User: The target is the DUF6950 domain-containing protein of Pseudovibrio sp. Tun.PSC04-5.I4.

Target sequence: MRASCFNGEQVHHMAASLIHLQRWLLDRRQLPFAFGTSDCCLVLADWACANGYSDGAASLRGTYSLRDEMEDLLKSSGGALGLVDGCARRAGLKQSSKRTPGCVGVVGSGHDVLRQWGAIWDGQHWQIHWGIGFEALHAPVLKMWRV

Starting minibinder: SEDEELKEVLKIIKKLIKNGNYDRAVRQLVFFLMQSDDKEKVLDEFVKLLKNLSKDQRKEMIEMIEHFIRNGKDFPGFDEESKEALKELVKRVK

The two are predicted to dock like this:
């Protein structure tokens, strides 16, 4: 796509991308939280797959189902940051320094690996699969990737 | 940085309280406190925020925080340290 021919095309692409994201999030809000199937880290890989990327989390799916098991996985991975970074590399996601709708990230503590969460930026809030569903929350961003 | 994000979170919480959205305000408050590296600084700022509310708004927030203290075990990342930080918040504001 050439930059010189498309100011209107860029605007339409962003609007279509935002609509795709909003529809996807609306559908995903209906899935209950479950470690190893639908949690704050795996949902990022699901979103990447919905956009044509390979599944960087394929080897993780279904390998844990209990809170203690996920905490052990996070500890051995260097937190959600390490876990998601590994999945992103396997999927070929590019790191981003800017929040754009649909980017995925890890938010939370830079020091406590059990206080980090995967999140999807919806244009206004980090959408985090936390508690009973998706929560619109804010915390410091540790790392982000474009999807 | 945590400091920059705290400033934004305080604005977000104030807006939610102004709109009567106490449940969301408390969830954002708790989430930020749970993940914070400098819990004492964050507590100090949340105490100031709650003390500057109207009496009715402060009562609503405290009741919701106490509800979360009793029922927050199911939230990923919520632990005894977080629970004690919330109890300290309530103590300082009352």
């Amino acid at each position: 796509m050439r930059a010189s021919c498309f100011n209107g095309e860029q605007v339409h692409h962003m609007a279509a991308s935002l609509i795709h994201l909003q529809r996807w999030l609306l559908d995903r809000r209906q899935l209950p939280f479950a470690f190893g199937t639908s949690d704050c880290c795996l949902v990022l890989a699901d979103w990447a797959c919905a956009n044509g990327y390979s599944d960087g989390a394929a080897s993780l799916r279904g390998t844990y189902s209990l809170r203690d098991e996920m905490e052990d996985l996070l500890k051995s991975s260097g937190g959600a940051l390490g876990l998601v970074d590994g999945c992103a590399r396997r999927a070929g996601l590019k790191q981003s320094s800017k929040r754009t709708p649909g980017c995925v990230g890890v938010v939370g503590s830079g020091h406590d690996v059990l206080r980090q969460w995967g999140a999807i930026w919806d244009g206004q809030h980090w959408q985090i699969h936390w508690g009973i569903g998706f929560e619109a929350l804010h915390a410091p961003v540790l790392k982000m990737w474009r999807v | 940085s945590e400091d920059e994000e705290l400033k934004e979170v305080l604005k977000i919480i104030k807006k939610l309280i102004k709109n009567g959205n106490y449940d969301r305000a408390v969830r954002q408050l708790v989430f930020f406190l749970m993940q914070s590296d400098d819990k004492e600084k964050v507590l100090d700022e949340f105490v100031k925020l709650l003390k500057n509310l109207s009496k009715d708004q402060r009562k609503e927030m405290i009741e919701m925080i106490e509800h979360f203290i009793r029922n927050g075990k199911d939230f990923p990342g919520f632990d005894e340290e977080s629970k004690e930080a919330l109890k300290e918040l309530v103590k300082r504001v009352k």

Advisor: All structures and binding outcomes here are computed predictions, not laboratory measurements.

User: Round 1 makes F31N and E81K in the binder. Phe31, on helix 2, packs against the target's Trp117, Ile128, Trp130, Leu137 and Ala139, while Glu81 grazes Arg115. Would binding be better or worse?

Advisor: Far worse, by prediction. The model finds no reliable bound arrangement. Small, polar asparagine probably cannot fill that hydrophobic patch, though E81K may contribute.

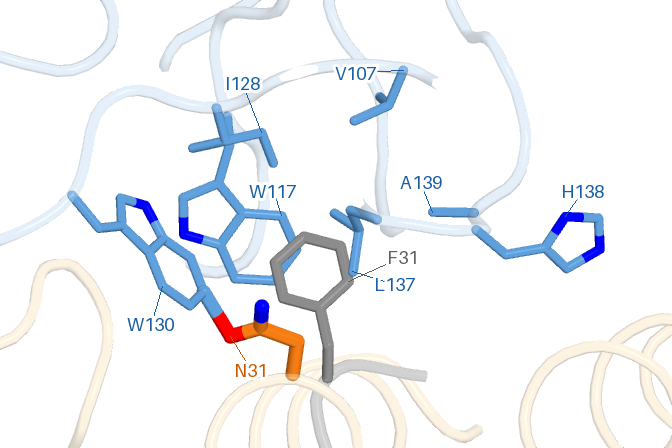
F31N near the target's Trp117, Ile128, Trp130 and Leu137, with the old side chain gray, the new orange and the target blue. Here and below, any dashes link polar atoms that lie close in one sampled model; the text follows the consensus of the predictions, so the two can differ.

User: Round 2 is E5L and Q35N. Glu5 pairs with the target's Arg99 and touches Ala139 and Pro140; Gln35 lies against Gly108, Trp117, Ala139 and Pro140. Would ordering this give me a better binder?

Advisor: No, a much worse one is predicted. Leu5 forfeits the salt bridge, Asn35 reaches only Trp117, and binder Asp37 lets go of the target's Ser109 and His111. Shortening residue 35 may unsettle the adjoining loop.

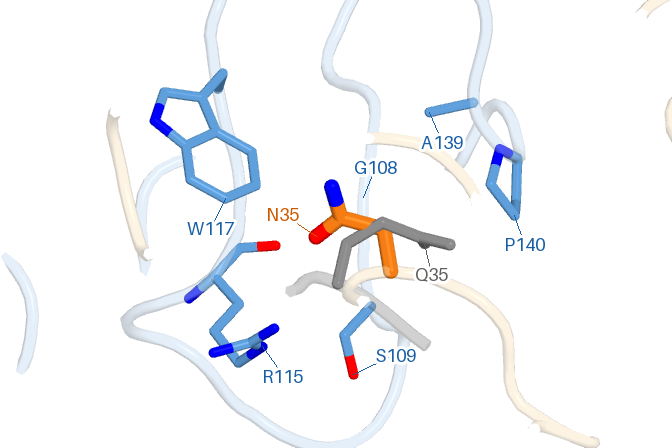
Q35N beside the target's Gly108, Trp117, Ala139 and Pro140.

User: Round 3 brings I12T and D37E. Ile12 rests on the target's His138, and Asp37 hydrogen-bonds to Ser109 and His111. Is the effect on affinity positive, negative or null?

Advisor: Positive, in the model, so this becomes the current lead. Thr12 adds a hydrogen bond to His138, while Glu37 touches His111 without the old hydrogen bonds. Binder Gln28 shifts from the backbone of His138 to that of Ala136. A polar partner may suit the histidine, but neither edit is tested alone.

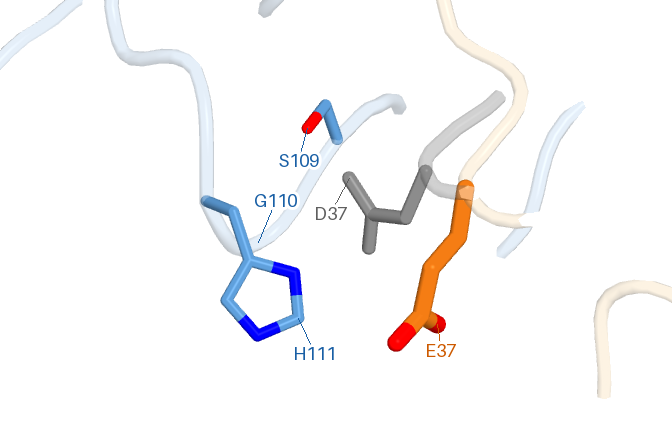
D37E beside the target's Ser109, Gly110 and His111.

User: Round 4 adds N71E, F75S, P76I and S82M. In a binder loop, Phe75 lies on the target's Trp130, Gly131 and Ile132, and Pro76 on Phe33, Phe35 and Trp130. Asn71 and Ser82 make no lasting contact. Does recognition improve?

Advisor: Yes, predicted recognition improves, and all four edits join the current lead. Ser75 hydrogen-bonds to the backbone of Trp130, and Ile76 settles against the target's Phe35, Met70, Glu71 and Leu74. Binder Glu71 stays clear, and Met82 only brushes Arg115. The loop's new hydrophobic foothold is a plausible, unproven cause.

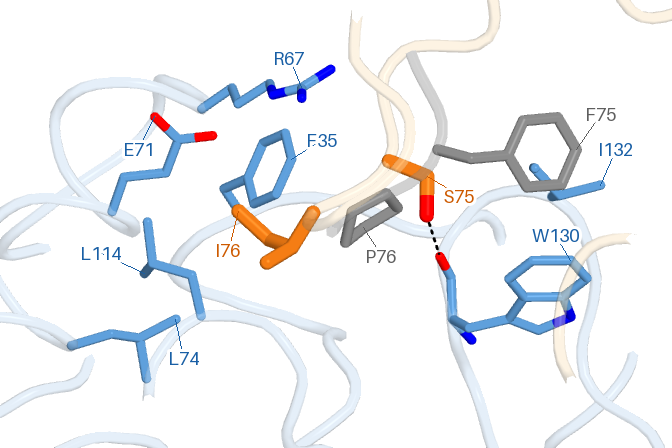
P76I and F75S among the target's Phe35, Glu71, Leu74, Trp130 and Ile132.

User: Round 5 is E8L and F32S. Glu8 skims the target's His138, and Phe32 packs against it. Claim: this variant beats the current lead. Agree or disagree?

Advisor: Disagree; it is expected to bind far worse. Leu8 now leans on His138, but Ser32 hardly reaches it, and binder Val9 loses it. Removing the aromatic ring probably leaves a gap that Leu8 cannot make up for.

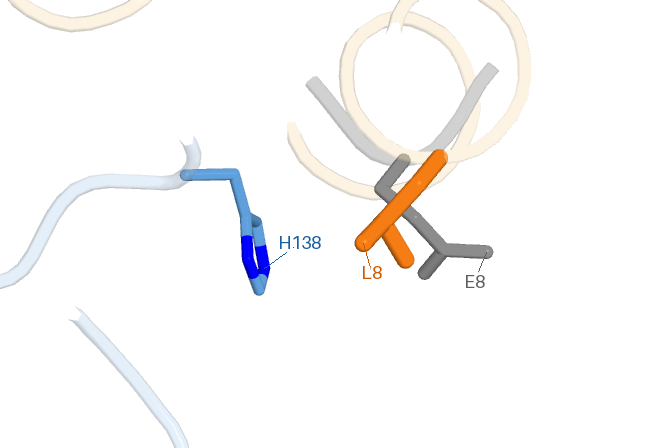
E8L next to the target's His138.

User: Round 6 tries Q35S and G72L. Gln35 touches the target's Trp117 and Ala139; Gly72 has no regular partner. Would they help or hurt?

Advisor: Hurt, the prediction says. Ser35 keeps Trp117 and gains a main-chain hydrogen bond to Ser109, but loses Ala139. Leu72 meets Ile132 as binder Lys73 leaves it. Lost reach at 35 or lost glycine flexibility could be responsible.

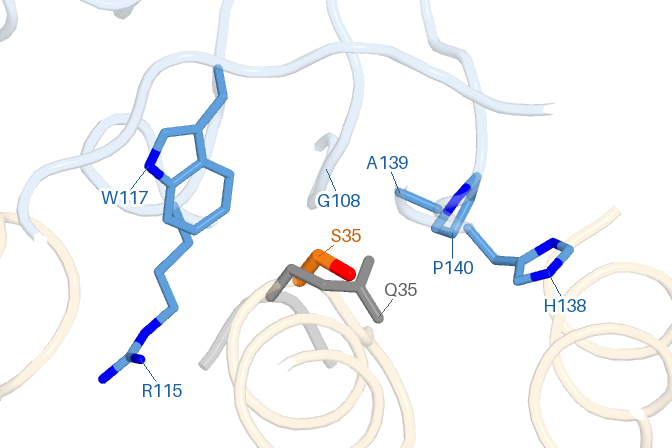
Q35S near the target's Gly108, Trp117 and Ala139.

User: Round 7 pairs R24I with G72L. Arg24 only grazes the target's Glu135, and Gly72 holds nothing. Better or worse?

Advisor: Worse, apparently, in the model. Neither new side chain finds a steady partner, and binder Arg27 stops packing on Trp130 and Ile132. Losing positive charge near Glu135 may matter, as may replacing the loop glycine.

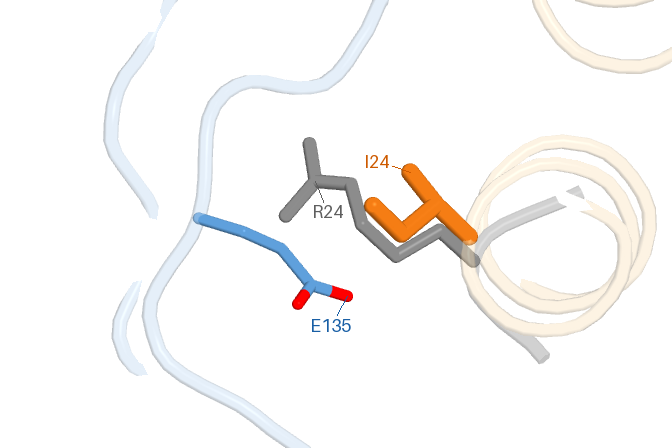
R24I near the target's Glu135.

User: Round 8 combines E2I, Q28L, M34Y and F68L. Glu2 brushes the target's Pro140, Gln28 bonds to the Ala136 backbone, Met34 lies against Trp117 and Trp130, and Phe68 touches Ile132. Would ordering it get me a better binder?

Advisor: No, the prediction is far worse, with no dependable placement on the target. Tyrosine may crowd the tryptophans, and leucine cannot make Gln28's hydrogen bond, but the blame cannot be divided.

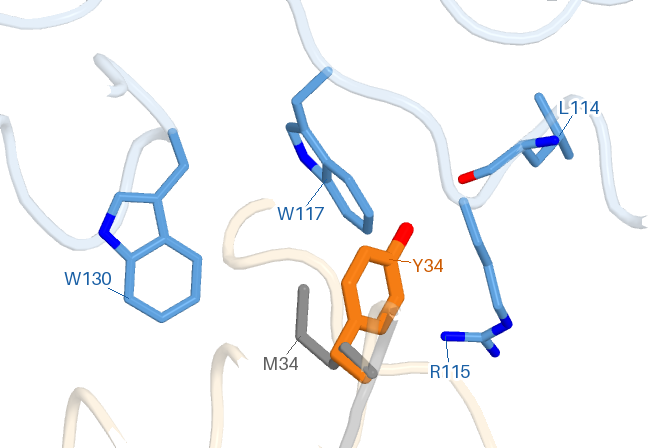
M34Y, overlaid on the earlier design's pose, by the target's Arg115, Trp117 and Trp130.

User: Round 9 has T12I, M64Q, S75L and A85K. Thr12 hydrogen-bonds to the target's His138 and Ser75 to the Trp130 backbone; Met64 and Ala85 lack stable contacts. Positive, negative or null for affinity?

Advisor: Negative, as computed. Ile12 and Leu75 pack against those same residues without the hydrogen bonds, while Gln64 and Lys85 stay off the target. Both contact sites seem to prefer a small hydroxyl side chain.

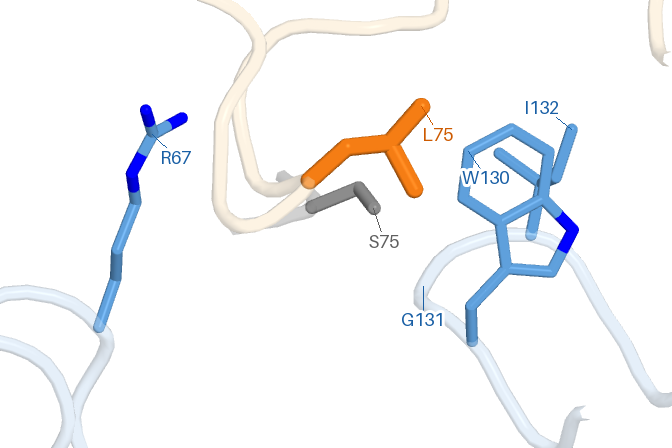
S75L near the target's Arg67, Trp130 and Ile132.

User: Round 10 is D23R and R27L. Asp23 has no steady partner, while Arg27 salt-bridges the target's Glu135 and lies along Trp130 and Ile132. Is recognition improved?

Advisor: No, modelled recognition worsens. Arg23 takes over the salt bridge and bonds to the Ile132 backbone, while Leu27 keeps Ile132 and Glu135 but misses Trp130. Moving the charge a helical turn away seems not to replace Arg27's combination of charge and packing.

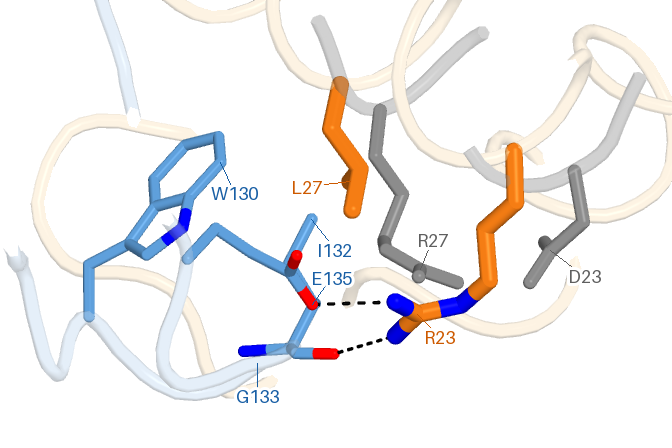
R27L and D23R by the target's Trp130, Ile132 and Glu135.

User: Round 11 makes S1M, R24K, K39D and D74Y. Ser1 and Arg24 skim the target's Pro140 and Glu135 respectively, Lys39 sits near the like-charged Arg115, and Asp74 salt-bridges Arg67. Claim: this outdoes the current lead. Agree?

Advisor: Disagree; it is predicted to bind worse. Tyr74 gives up the salt bridge for glancing contacts, and the other three new residues hold nothing. Binder Asp38 does pair with Arg115, but that probably fails to offset losing Arg67.

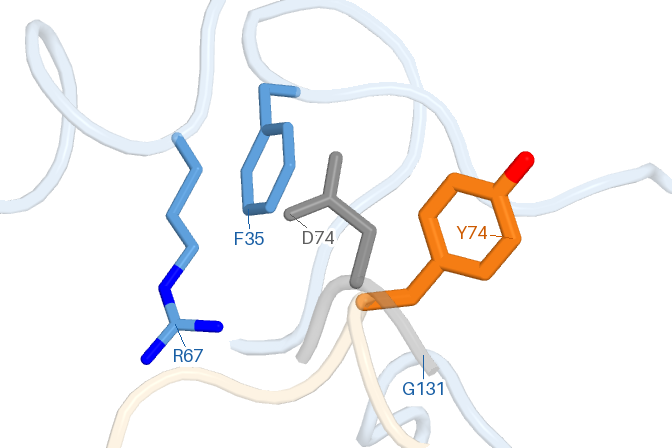
D74Y beside the target's Phe35, Arg67 and Gly131.

User: Round 12 is K18E, F32L, E37V and R92E. Phe32 rests on the target's His138, and in the current lead Glu37 hydrogen-bonds to Ser109, Gly110 and His111. Lys18 and Arg92 have no lasting contacts. Help or hurt?

Advisor: Hurt badly, according to the model. None of the new residues keeps hold of the target. Valine has no polar group to offer that target loop, and leucine falls away from His138, so two anchors are probably lost together.

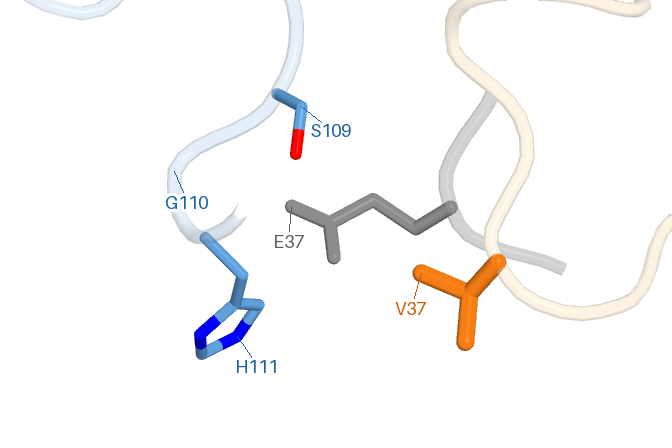
E37V by the target's Ser109, Gly110 and His111.

User: Round 13 joins T12I and R27L. Thr12 bonds to the target's His138, and Arg27 pairs with Glu135. Would it bind better or worse?

Advisor: Worse, by prediction. Ile12 touches His138, and Leu27 touches Trp130, Glu135 and Leu137, but the hydrogen bond and salt bridge are gone. Greasy contact alone appears to be a poor substitute.

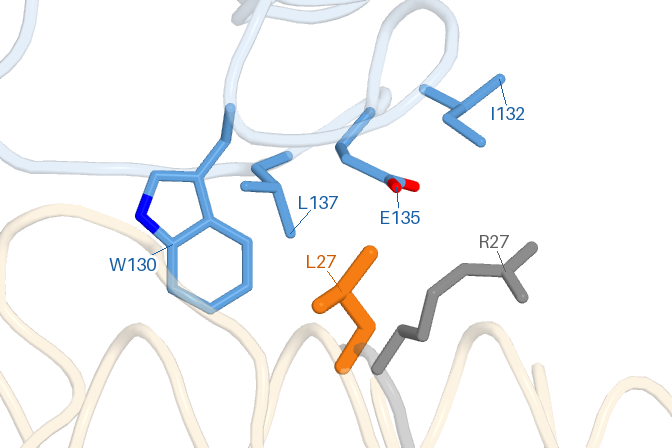
R27L among the target's Trp130, Ile132, Glu135 and Leu137.

User: Round 14 tries E8D, F32L, K39Q and E81Y. Glu8 grazes the target's His138 and Phe32 packs on it; Lys39 and Glu81 sit near Arg115. Would ordering this one give me a better binder?

Advisor: No, it is expected to be much worse. Gln39 removes a like charge near Arg115, but Asp8, Leu32 and Tyr81 make no steady contact. Every variant replacing Phe32 falls sharply, which points to that ring, though it is never changed alone.

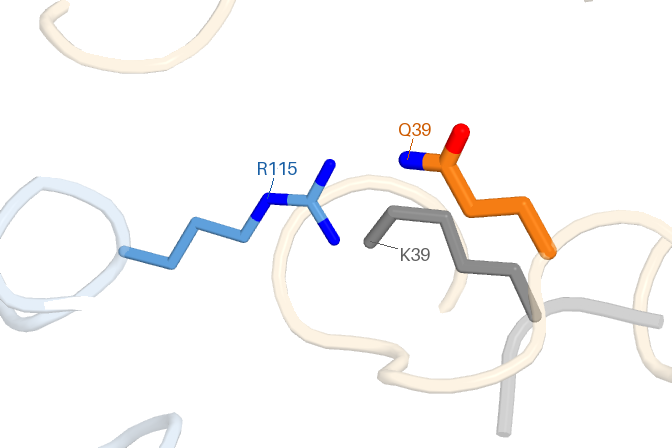
K39Q next to the target's Arg115.

User: Round 15 is Q28H and V30A. Gln28 bonds to the backbone of the target's Ala136, and Val30 just reaches Trp130. Is the effect positive, negative or null?

Advisor: Strongly negative, in the prediction. His28 keeps the bond and adds Leu137, while Ala30 loses Trp130 and binder Arg27 slips off Trp130 and Ile132. These contacts hardly explain so large a drop; Val30 may support the binder's own fold.

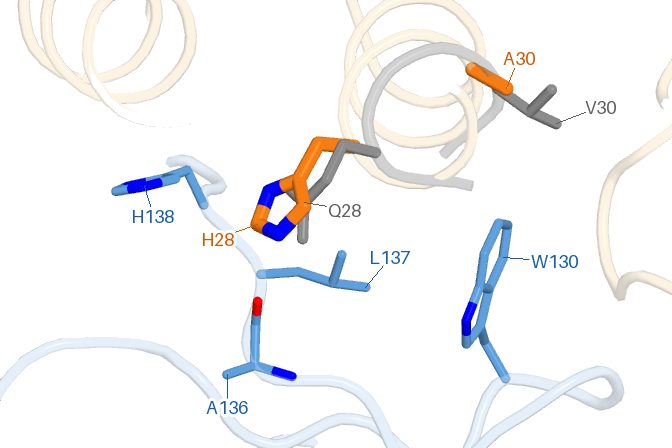
Q28H and V30A near the target's Trp130, Ala136 and Leu137.

User: Round 16 makes E5W, R27Y, Q35V and S75F. Glu5 touches the target's Ala139 and Pro140, Arg27 pairs with Glu135, Gln35 meets Trp117 and Ala139, and Ser75 bonds to the Trp130 backbone. Does recognition improve?

Advisor: No, computed recognition worsens greatly. Trp5 adds His138 and Phe75 lies on Trp130, but the Glu135 salt bridge and Ser75's side-chain bond vanish. Val35 trades Ala139 for Gly108, and binder Glu37 releases Ser109. The added bulk probably cannot repay those polar losses.

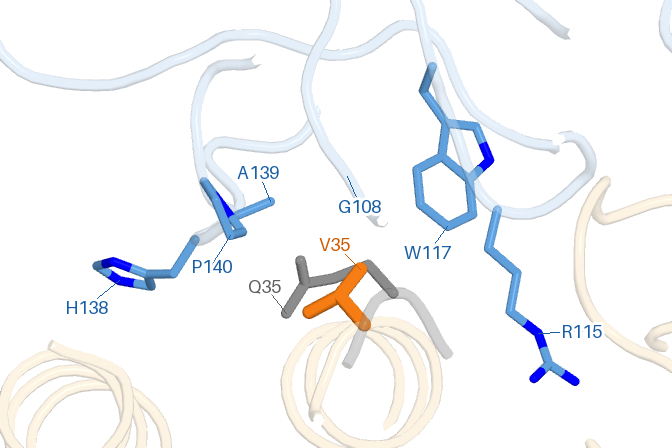
Q35V near the target's Gly108, Trp117 and Ala139.

User: Round 17 is E2T, R27Q, Q28L and F68L. Glu2 skims the target's Pro140, Arg27 pairs with Glu135, Gln28 bonds to Ala136, and Phe68 rests on Ile132. Claim: this is better than the current lead. Agree or disagree?

Advisor: Disagree; predicted binding is far worse. Gln27 hydrogen-bonds to Glu135 and the Trp130 and Ile132 backbones, but is uncharged. Leu28 makes only faint contact, Thr2 and Leu68 none that lasts, and binder Glu5 and Val9 lift off. The new bonds seem unable to offset these losses.

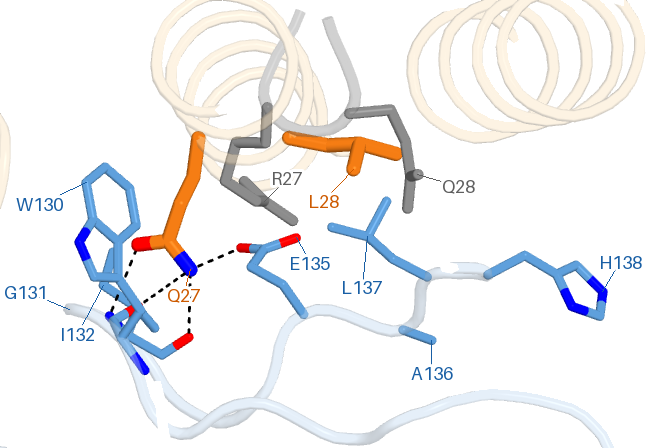
R27Q and Q28L along the target's Trp130, Ile132, Glu135 and Ala136.

User: Which design is best overall, and what does this target want?

Advisor: The round 4 design, carrying I12T, D37E, N71E, F75S, P76I and S82M, is predicted to bind better than the start, with a confidently modelled interface.

Final sequence: SEDEELKEVLKTIKKLIKNGNYDRAVRQLVFFLMQSEDKEKVLDEFVKLLKNLSKDQRKEMIEMIEHFIREGKDSIGFDEEMKEALKELVKRVK

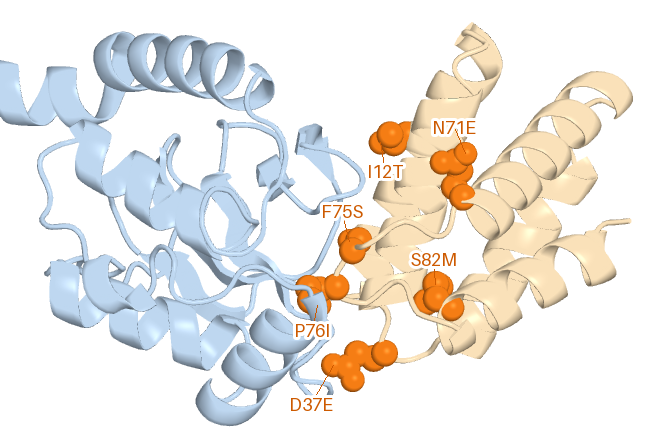
The final complex, with the target pale blue, the binder pale orange and changed side chains as orange spheres.

The predictions favor a hydrophobic center on binder helix 2: Phe31 and Met34 against the target's Trp117 and Trp130, aromatic Phe32 on His138, and a long Gln35 reaching Ala139. Binder Ile76 adds a second hydrophobic foothold at the target's Phe35, Met70 and Leu74.

Around these, they favor matched polar groups. Binder Arg27, Asp74 and Asp79 pair with the target's Glu135, Arg67 and Arg115 respectively. Hydroxyls at binder positions 12 and 75 bond to His138 and the Trp130 backbone, Gln28 bonds to the Ala136 backbone, and Glu37 holds the loop from Ser109 to His111.

They disfavor shrinking binder residues 31, 32 or 35, replacing Gly72 with leucine, and trading those polar partners for hydrophobic bulk. Since the edits all come in groups, each single-position preference remains an inference.